Engineer: Which surface of the target does this binder cover?

Analyst: A mostly helical face of the sensor of an ECF-type sigma factor from Flavobacterium, where lysines and arginines surround hydrophobic patches. All structures and binding effects here are computed, not measured in a laboratory.

Engineer: The target sequence is: MRKKLTLLLILIVSVSFAQGGMKEKKEKIKALKVAYITEKLDLTTEEAQKFWPVYNAFDDKQFEIKHNKMKAIVNQFENGGFESLSDKEALDLITKMEDYEDEMHALKKRYLKDLLKVLPPKKVIRLKKAEDEFNRKLLREFRGRKN

The starting design, a 72-residue minibinder, is: SPLLSSAIDVVLTLLSPQLGVDVEEEEEDGEVDFNDNDEDAILVIEFIAQDNDKAFRLAILVVVYFEEQASQ

Each step mutates the parent, the best binder so far. What do N52F and E67D do?

Analyst: Predicted affinity falls sharply, and the pair is dropped. In the parent, loop residue Asn52 grazes the target's Lys66, while Glu67 in helix 3 rests on the target's Phe77. The variant has no reliable pose, so its contacts cannot explain the loss.

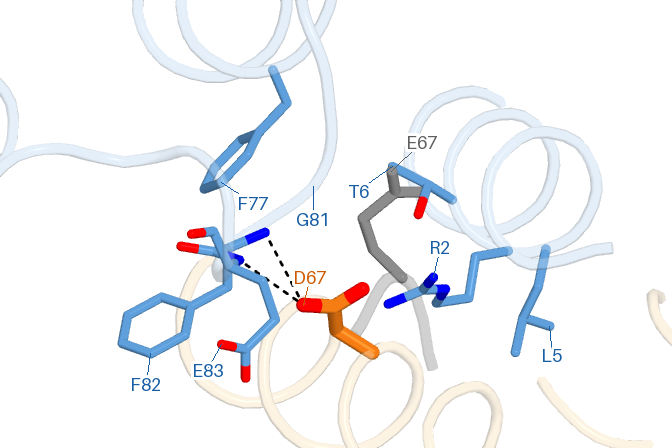
E67D near target Phe77, with the old side chain gray, the new one orange and target residues blue. Throughout, dashed lines are the polar contacts of just the one model drawn; the text follows the consensus of the predictions, so the two can differ.

Engineer: What about I60L with E67L?

Analyst: This design is predicted to bind more tightly and becomes the parent. Both sites are in helix 3. Leu60 keeps the target's Met70 and Ile73 but leaves Lys69, and Leu67 reaches the target's Val74 as well as Phe77. Replacing a charge with leucine plausibly suits this nonpolar patch, though neither mutation is tested alone.

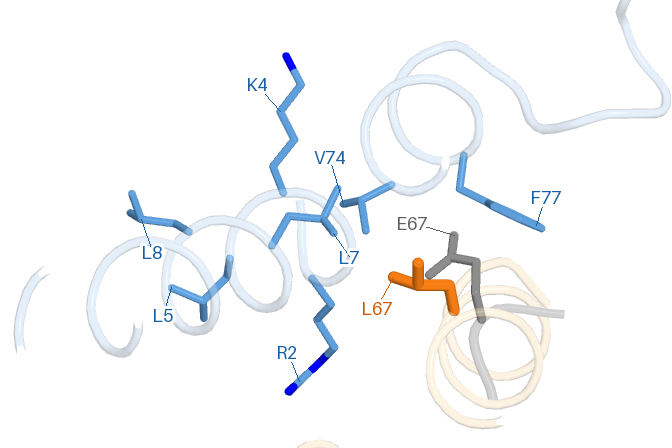
E67L beside target Val74 and Phe77.

Engineer: And V32L with L43Y?

Analyst: They are expected to reduce affinity greatly, so the parent stays. In the binder's long loop, Leu32 trades the target's Lys25 for Lys28 and Leu32, keeping Ile29. In helix 2, Leu43 lies against the target's Lys25, Lys26 and Ile29, whereas tyrosine touches only Met22 and Lys25. The ring may fit poorly where leucine nestles.

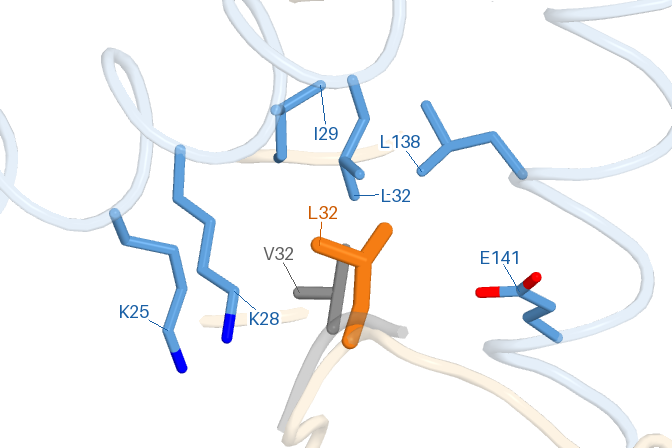
V32L among target Lys25, Lys28, Ile29 and Leu32.

Engineer: How do L4W and D51Y fare?

Analyst: They are far inferior by the score and are discarded. Position 4 in helix 1 makes no lasting contact either way. Asp51 in helix 2 forms a salt bridge with the target's Lys33 and hydrogen bonds to Asn135 and, through the backbone, Lys128. Tyrosine gives these up to lie against Lys33, Tyr55 and Asp59, hydrogen bonding to the last. That exchange probably costs more than it returns.

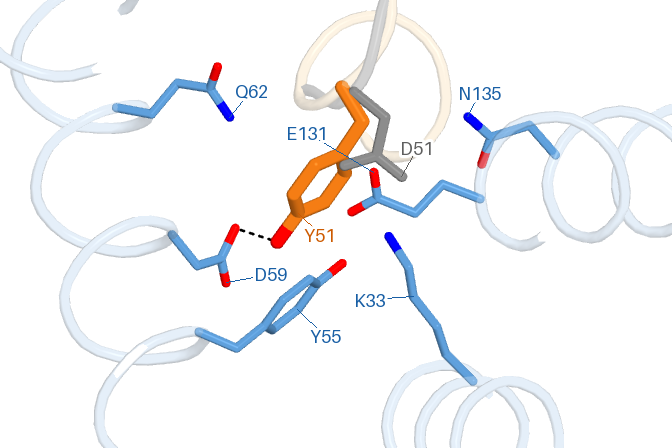
D51Y near target Lys33, Tyr55, Asp59 and Asn135.

Engineer: Suppose the mutations are E39H and D53S.

Analyst: The variant is predicted to bind much more weakly and is set aside. The parent's Glu39 in helix 2 touches the target's Met22, and Asp53 in helix 3 forms salt bridges with the target's Lys66 and Lys108. Removing acids that face a basic surface could be costly, but no trustworthy pose emerges to support this.

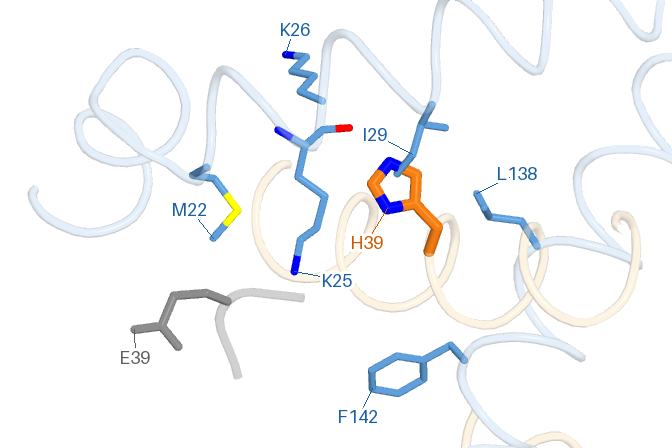
E39H near target Met22, with the variant laid onto the parent's pose.

Engineer: What happens with L12Y and L43W?

Analyst: They are computed to be strongly unfavorable, and neither is kept. Leu12 in helix 1 normally sits against the target's Phe142, and Leu43 against Lys25, Lys26 and Ile29. The variant's placement is uncertain. Both aromatic replacements at 43 accompany large losses, suggesting limited room, although each comes with another mutation.

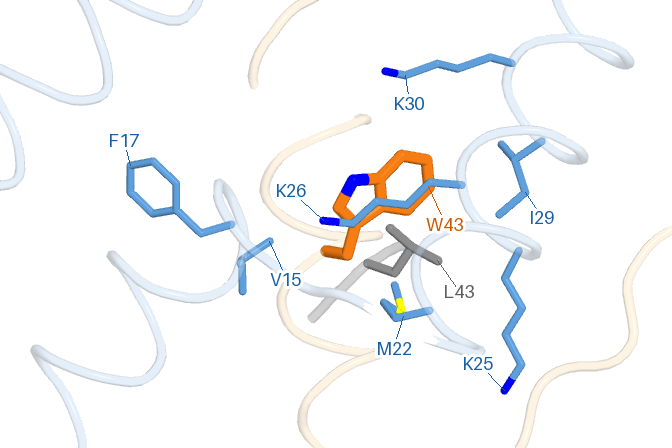
L43W near target Met22, Lys25, Lys26 and Ile29.

Engineer: Take V32S with L67F.

Analyst: Predicted affinity falls, leaving the parent in place. Ser32 abandons the target's Lys25 and Ile29 for Arg145, and neighboring binder residue Glu31 loses Lys28 and Leu32. Phe67 retains the target's Phe77 but not Val74. Either loss of nonpolar packing could be responsible.

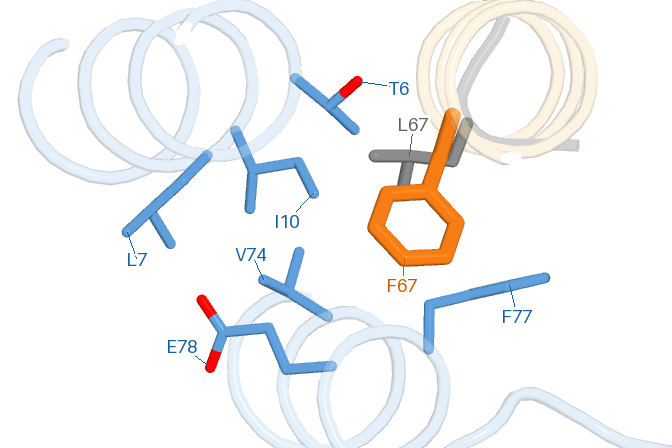
L67F beside target Val74 and Phe77.

Engineer: How about E31M and V32K, side by side in the loop?

Analyst: They are expected to reduce affinity and are not retained. In this parent, Glu31 has a salt bridge to the target's Lys137 and a backbone hydrogen bond to Lys28, while methionine only brushes Glu141 and Arg145. Lys32 finds no stable partner, and the binder's Asp33 loses its backbone bond to Lys25. A more positive loop may sit badly among the target's lysines.

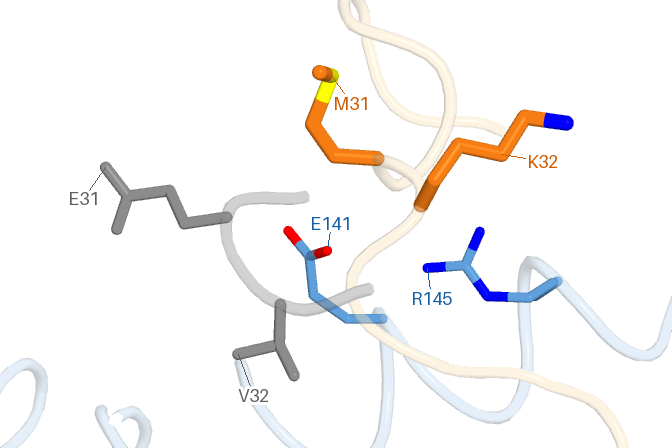
E31M and V32K near target Glu141 and Arg145, with the old binder laid onto the new pose.

Engineer: What do Q50L and E68Q change?

Analyst: Predicted affinity is about the same, so the parent stands. At position 50 in helix 2, leucine loses glutamine's hydrogen bonds to the target's Asp59, but still lies against Asp59 and Phe63 and keeps backbone bonds to Gln62 and Lys66. Residue 68 in helix 3 touches the target's Phe77 either way. The side-chain bonds at 50 appear replaceable.

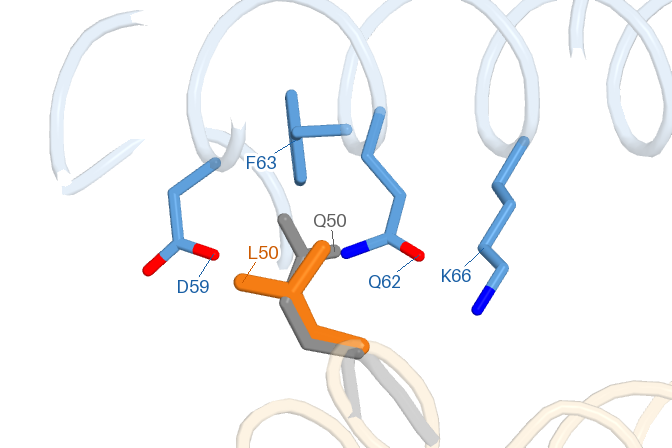
Q50L among target Asp59, Gln62, Phe63 and Lys66.

Engineer: And the loop mutations G30L and D36E?

Analyst: The pair is inferior by the score and is dropped. Gly30 hardly meets the target, whereas leucine reaches its Phe134, Lys137 and Leu138. Glu36 loses aspartate's faint contact with the target's Arg145 and Asn147. Elsewhere, the binder's Leu19 and Asn35 lose backbone bonds, and its Asp29 approaches the target's like-charged Glu141. The new packing may come at the expense of the loop's fit.

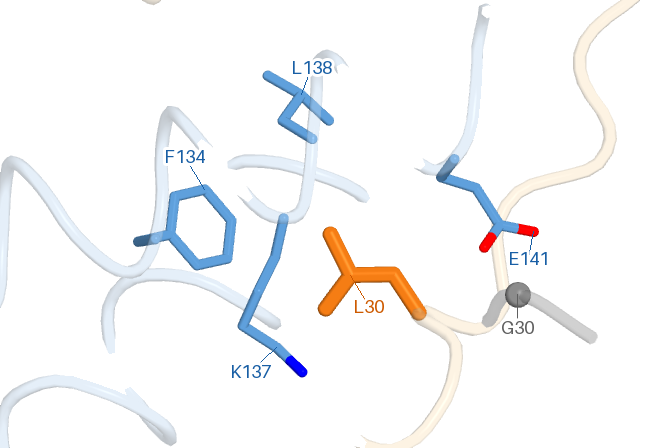
G30L against target Phe134, Lys137 and Leu138.

Engineer: What comes of L12V with F47I?

Analyst: This variant is predicted to bind more weakly, and the parent remains. Val12 still touches the target's Phe142 but lacks the backbone bond to Arg143. Phe47 in helix 2 spans the target's Lys26, Ile29, Lys30 and Leu138, while isoleucine reaches only Ile29 and Leu138. The broad ring probably covers the lysines' hydrocarbon stems better.

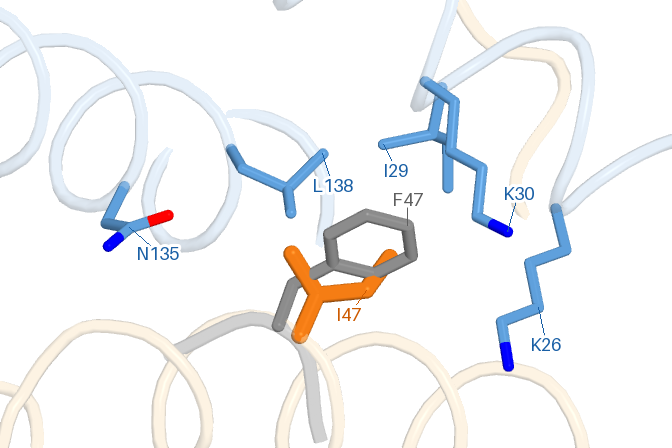
F47I among target Lys26, Ile29, Lys30 and Leu138.

Engineer: Consider A49V with L61G.

Analyst: They are computed to be favorable, and both carry forward. Residue 49 in helix 2 keeps its backbone bond to the target's Lys66, and residue 61 in helix 3 has no persistent contact before or after. The binder's Asn35 even loses its bond to Arg145. The contacts do not explain the gain.

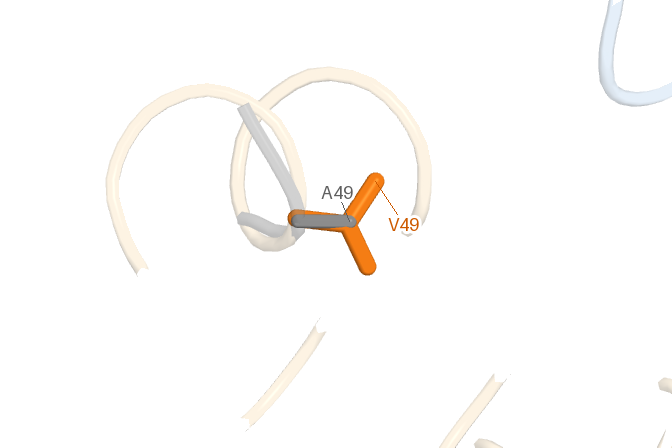
A49V, with no target residue close enough to draw.

Engineer: What about L15I and P17E in helix 1?

Analyst: Predicted affinity rises, making this the new parent. Leu15 only skims the target's Leu139, and neither new residue holds a contact. In the loop, however, the binder's Asp22 gains a backbone bond to the target's Arg143, and Glu26 settles against Arg143 and Gly144, while Ile48 in helix 2 loses Leu139. The effect may be indirect: removing proline could regularize the helix and reposition the loop.

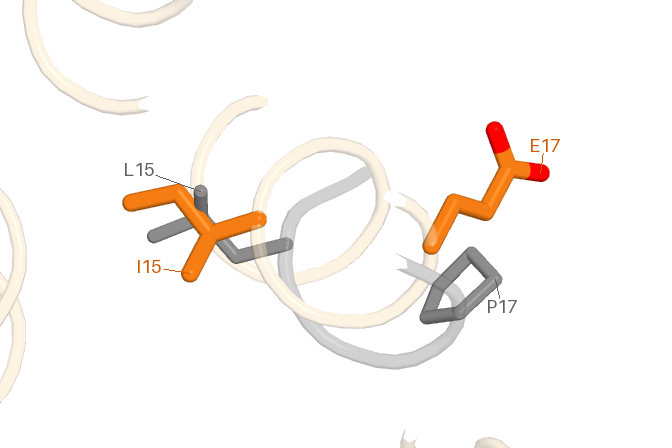
L15I and P17E, with no target residue close enough to draw.

Engineer: How do E25W and Q50Y compare?

Analyst: They are inferior by the score and are left behind. Loop residue Glu25 rests on the target's Arg140, but tryptophan finds no regular partner, and the binder's Asp22 and Glu26 lose Arg143. Tyr50 lies against the target's Phe63 and Lys66 but gives up Asp59 entirely, which leucine does not. Either site could account for the decline.

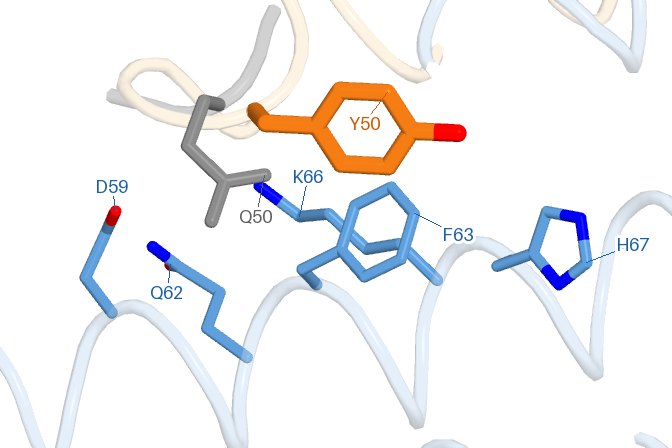
Q50Y near target Asp59, Gln62, Phe63 and Lys66.

Engineer: And L3M with V23S?

Analyst: The pair is computed to be roughly neutral and is not adopted. Position 3 in helix 1 has no sustained contact in either form. In the loop, serine loosens valine's contact with the target's Arg143, which apparently contributes little.

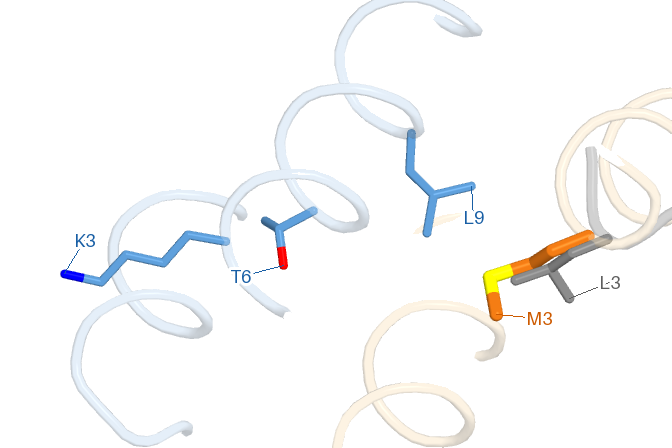
L3M near target Lys3, Thr6 and Leu9.

Engineer: What does L19Y do alongside I42L?

Analyst: Predicted affinity barely moves, so the parent holds. In helix 1, Leu19 touches the target's Asn135 and makes a backbone bond to Arg136. Tyrosine keeps both and spreads over Asp132, Arg136 and Leu139. Meanwhile, Leu42 in helix 2 loses isoleucine's contact with the target's Ser14, and the binder's Asp22 and Glu25 lose Arg143 and Arg140. Gains and losses may cancel.

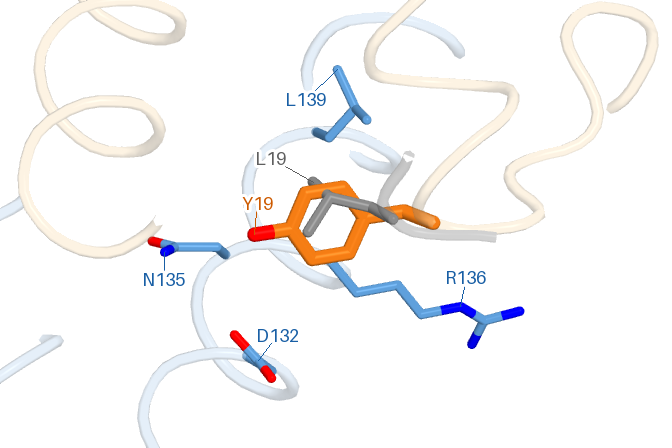
L19Y against target Asp132, Asn135, Arg136 and Leu139.

Engineer: What if L19Y comes with V23A?

Analyst: That is level with the parent by the score, and is not kept. Tyr19 makes the same wider contact, Ala23 scarcely reaches the target's Arg143, and the binder's Asp22 and Glu25 again let go. Since Ile42 is intact here, its replacement probably is not hiding a benefit from tyrosine.

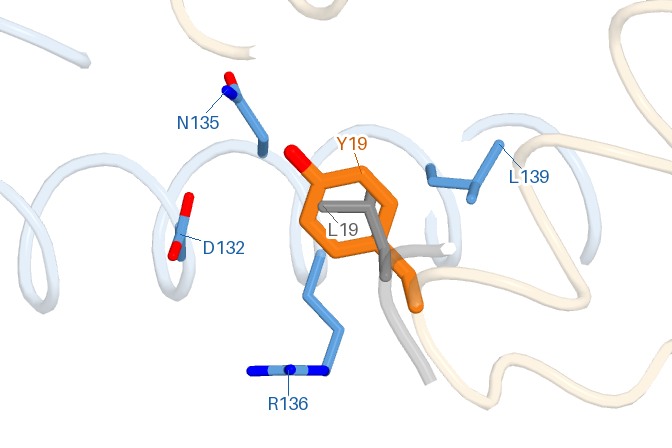
L19Y, from the variant with V23A, near target Asp132, Asn135, Arg136 and Leu139.

Engineer: How do D22G and D51A turn out?

Analyst: They are expected to reduce affinity, and the parent is retained. Gly22 loses the loop's backbone bond to the target's Arg143. Ala51 keeps only the backbone bond to Lys128, giving up Lys33 and Asn135. Other variants lose the bond at 22 without penalty, which points tentatively to Asp51, even though alanine removes its possible repulsion from the target's Asp59 and Glu131.

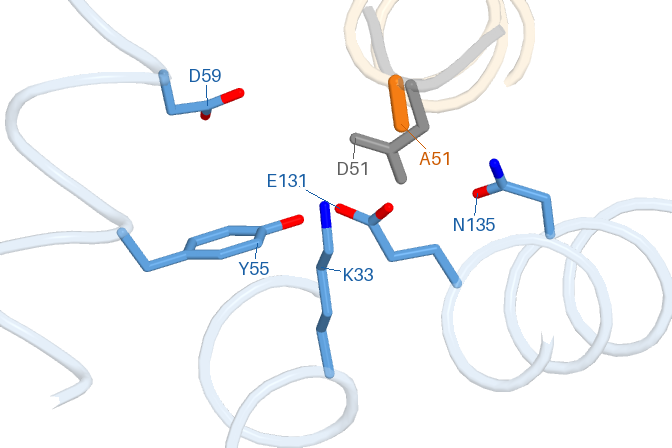
D51A near target Lys33, Asp59, Glu131 and Asn135.

Engineer: And L19Y with N52D?

Analyst: Predicted affinity is essentially unchanged, and neither is adopted. Tyr19 adds a hydrogen bond to the target's Asn135. Asp52 puts a negative charge near the target's Asp132, which asparagine only grazes, and the binder's Asp22 and Glu27 lose backbone bonds. With each partner, tyrosine's larger footprint brings no net predicted gain.

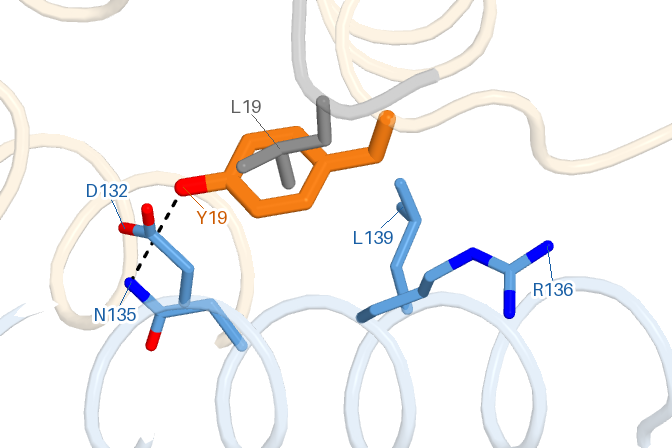
L19Y, from the variant with N52D, beside target Asp132, Asn135, Arg136 and Leu139.

Engineer: Which design is best overall?

Analyst: The one carrying L15I, P17E, A49V, I60L, L61G and E67L. It is predicted to bind much more tightly than the start, with a confidently modelled interface.

Its sequence is: SPLLSSAIDVVLTLISEQLGVDVEEEEEDGEVDFNDNDEDAILVIEFIVQDNDKAFRLALGVVVYFLEQASQ

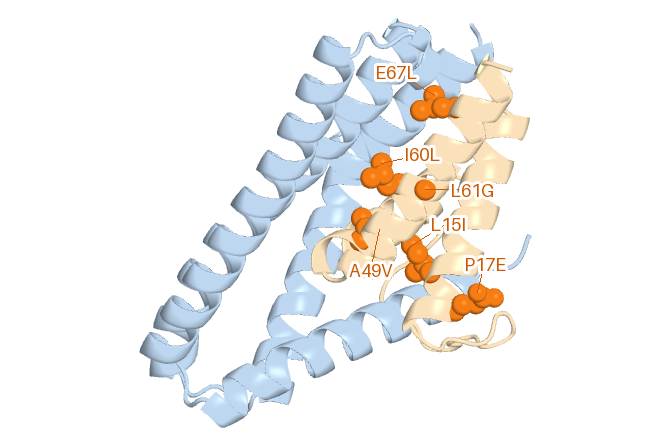
The final complex, with the target pale blue, the binder pale orange and side chains that differ from the start as orange spheres.

Engineer: So what does this target want from a binder?

Analyst: The predictions favor well-fitted hydrophobic side chains flanked by acids, though paired mutations make each assignment an inference. The binder's Val32, Phe34, Leu43, Val44 and Phe47 cover the patch around the target's Ile29, Leu138 and Phe142. Leucines at 60 and 67 suit the patch formed by the target's Met70, Ile73, Val74 and Phe77. The binder's Asp51 pairs with the target's Lys33, Asp53 with Lys66 and Lys108, Asp40 with Lys25, and Glu46 with Lys26.

The favored design also has Ile15, Glu17, Val49 and Gly61, for reasons their own contacts do not reveal. Binder positions 19 and 23 tolerate some variation, and 50 accepts leucine. The predictions discourage aromatic rings at 43, a smaller side chain at 47, replacing Val32, removing the acids at 51 and 53, and adding bulk to the long loop at 25 or 30.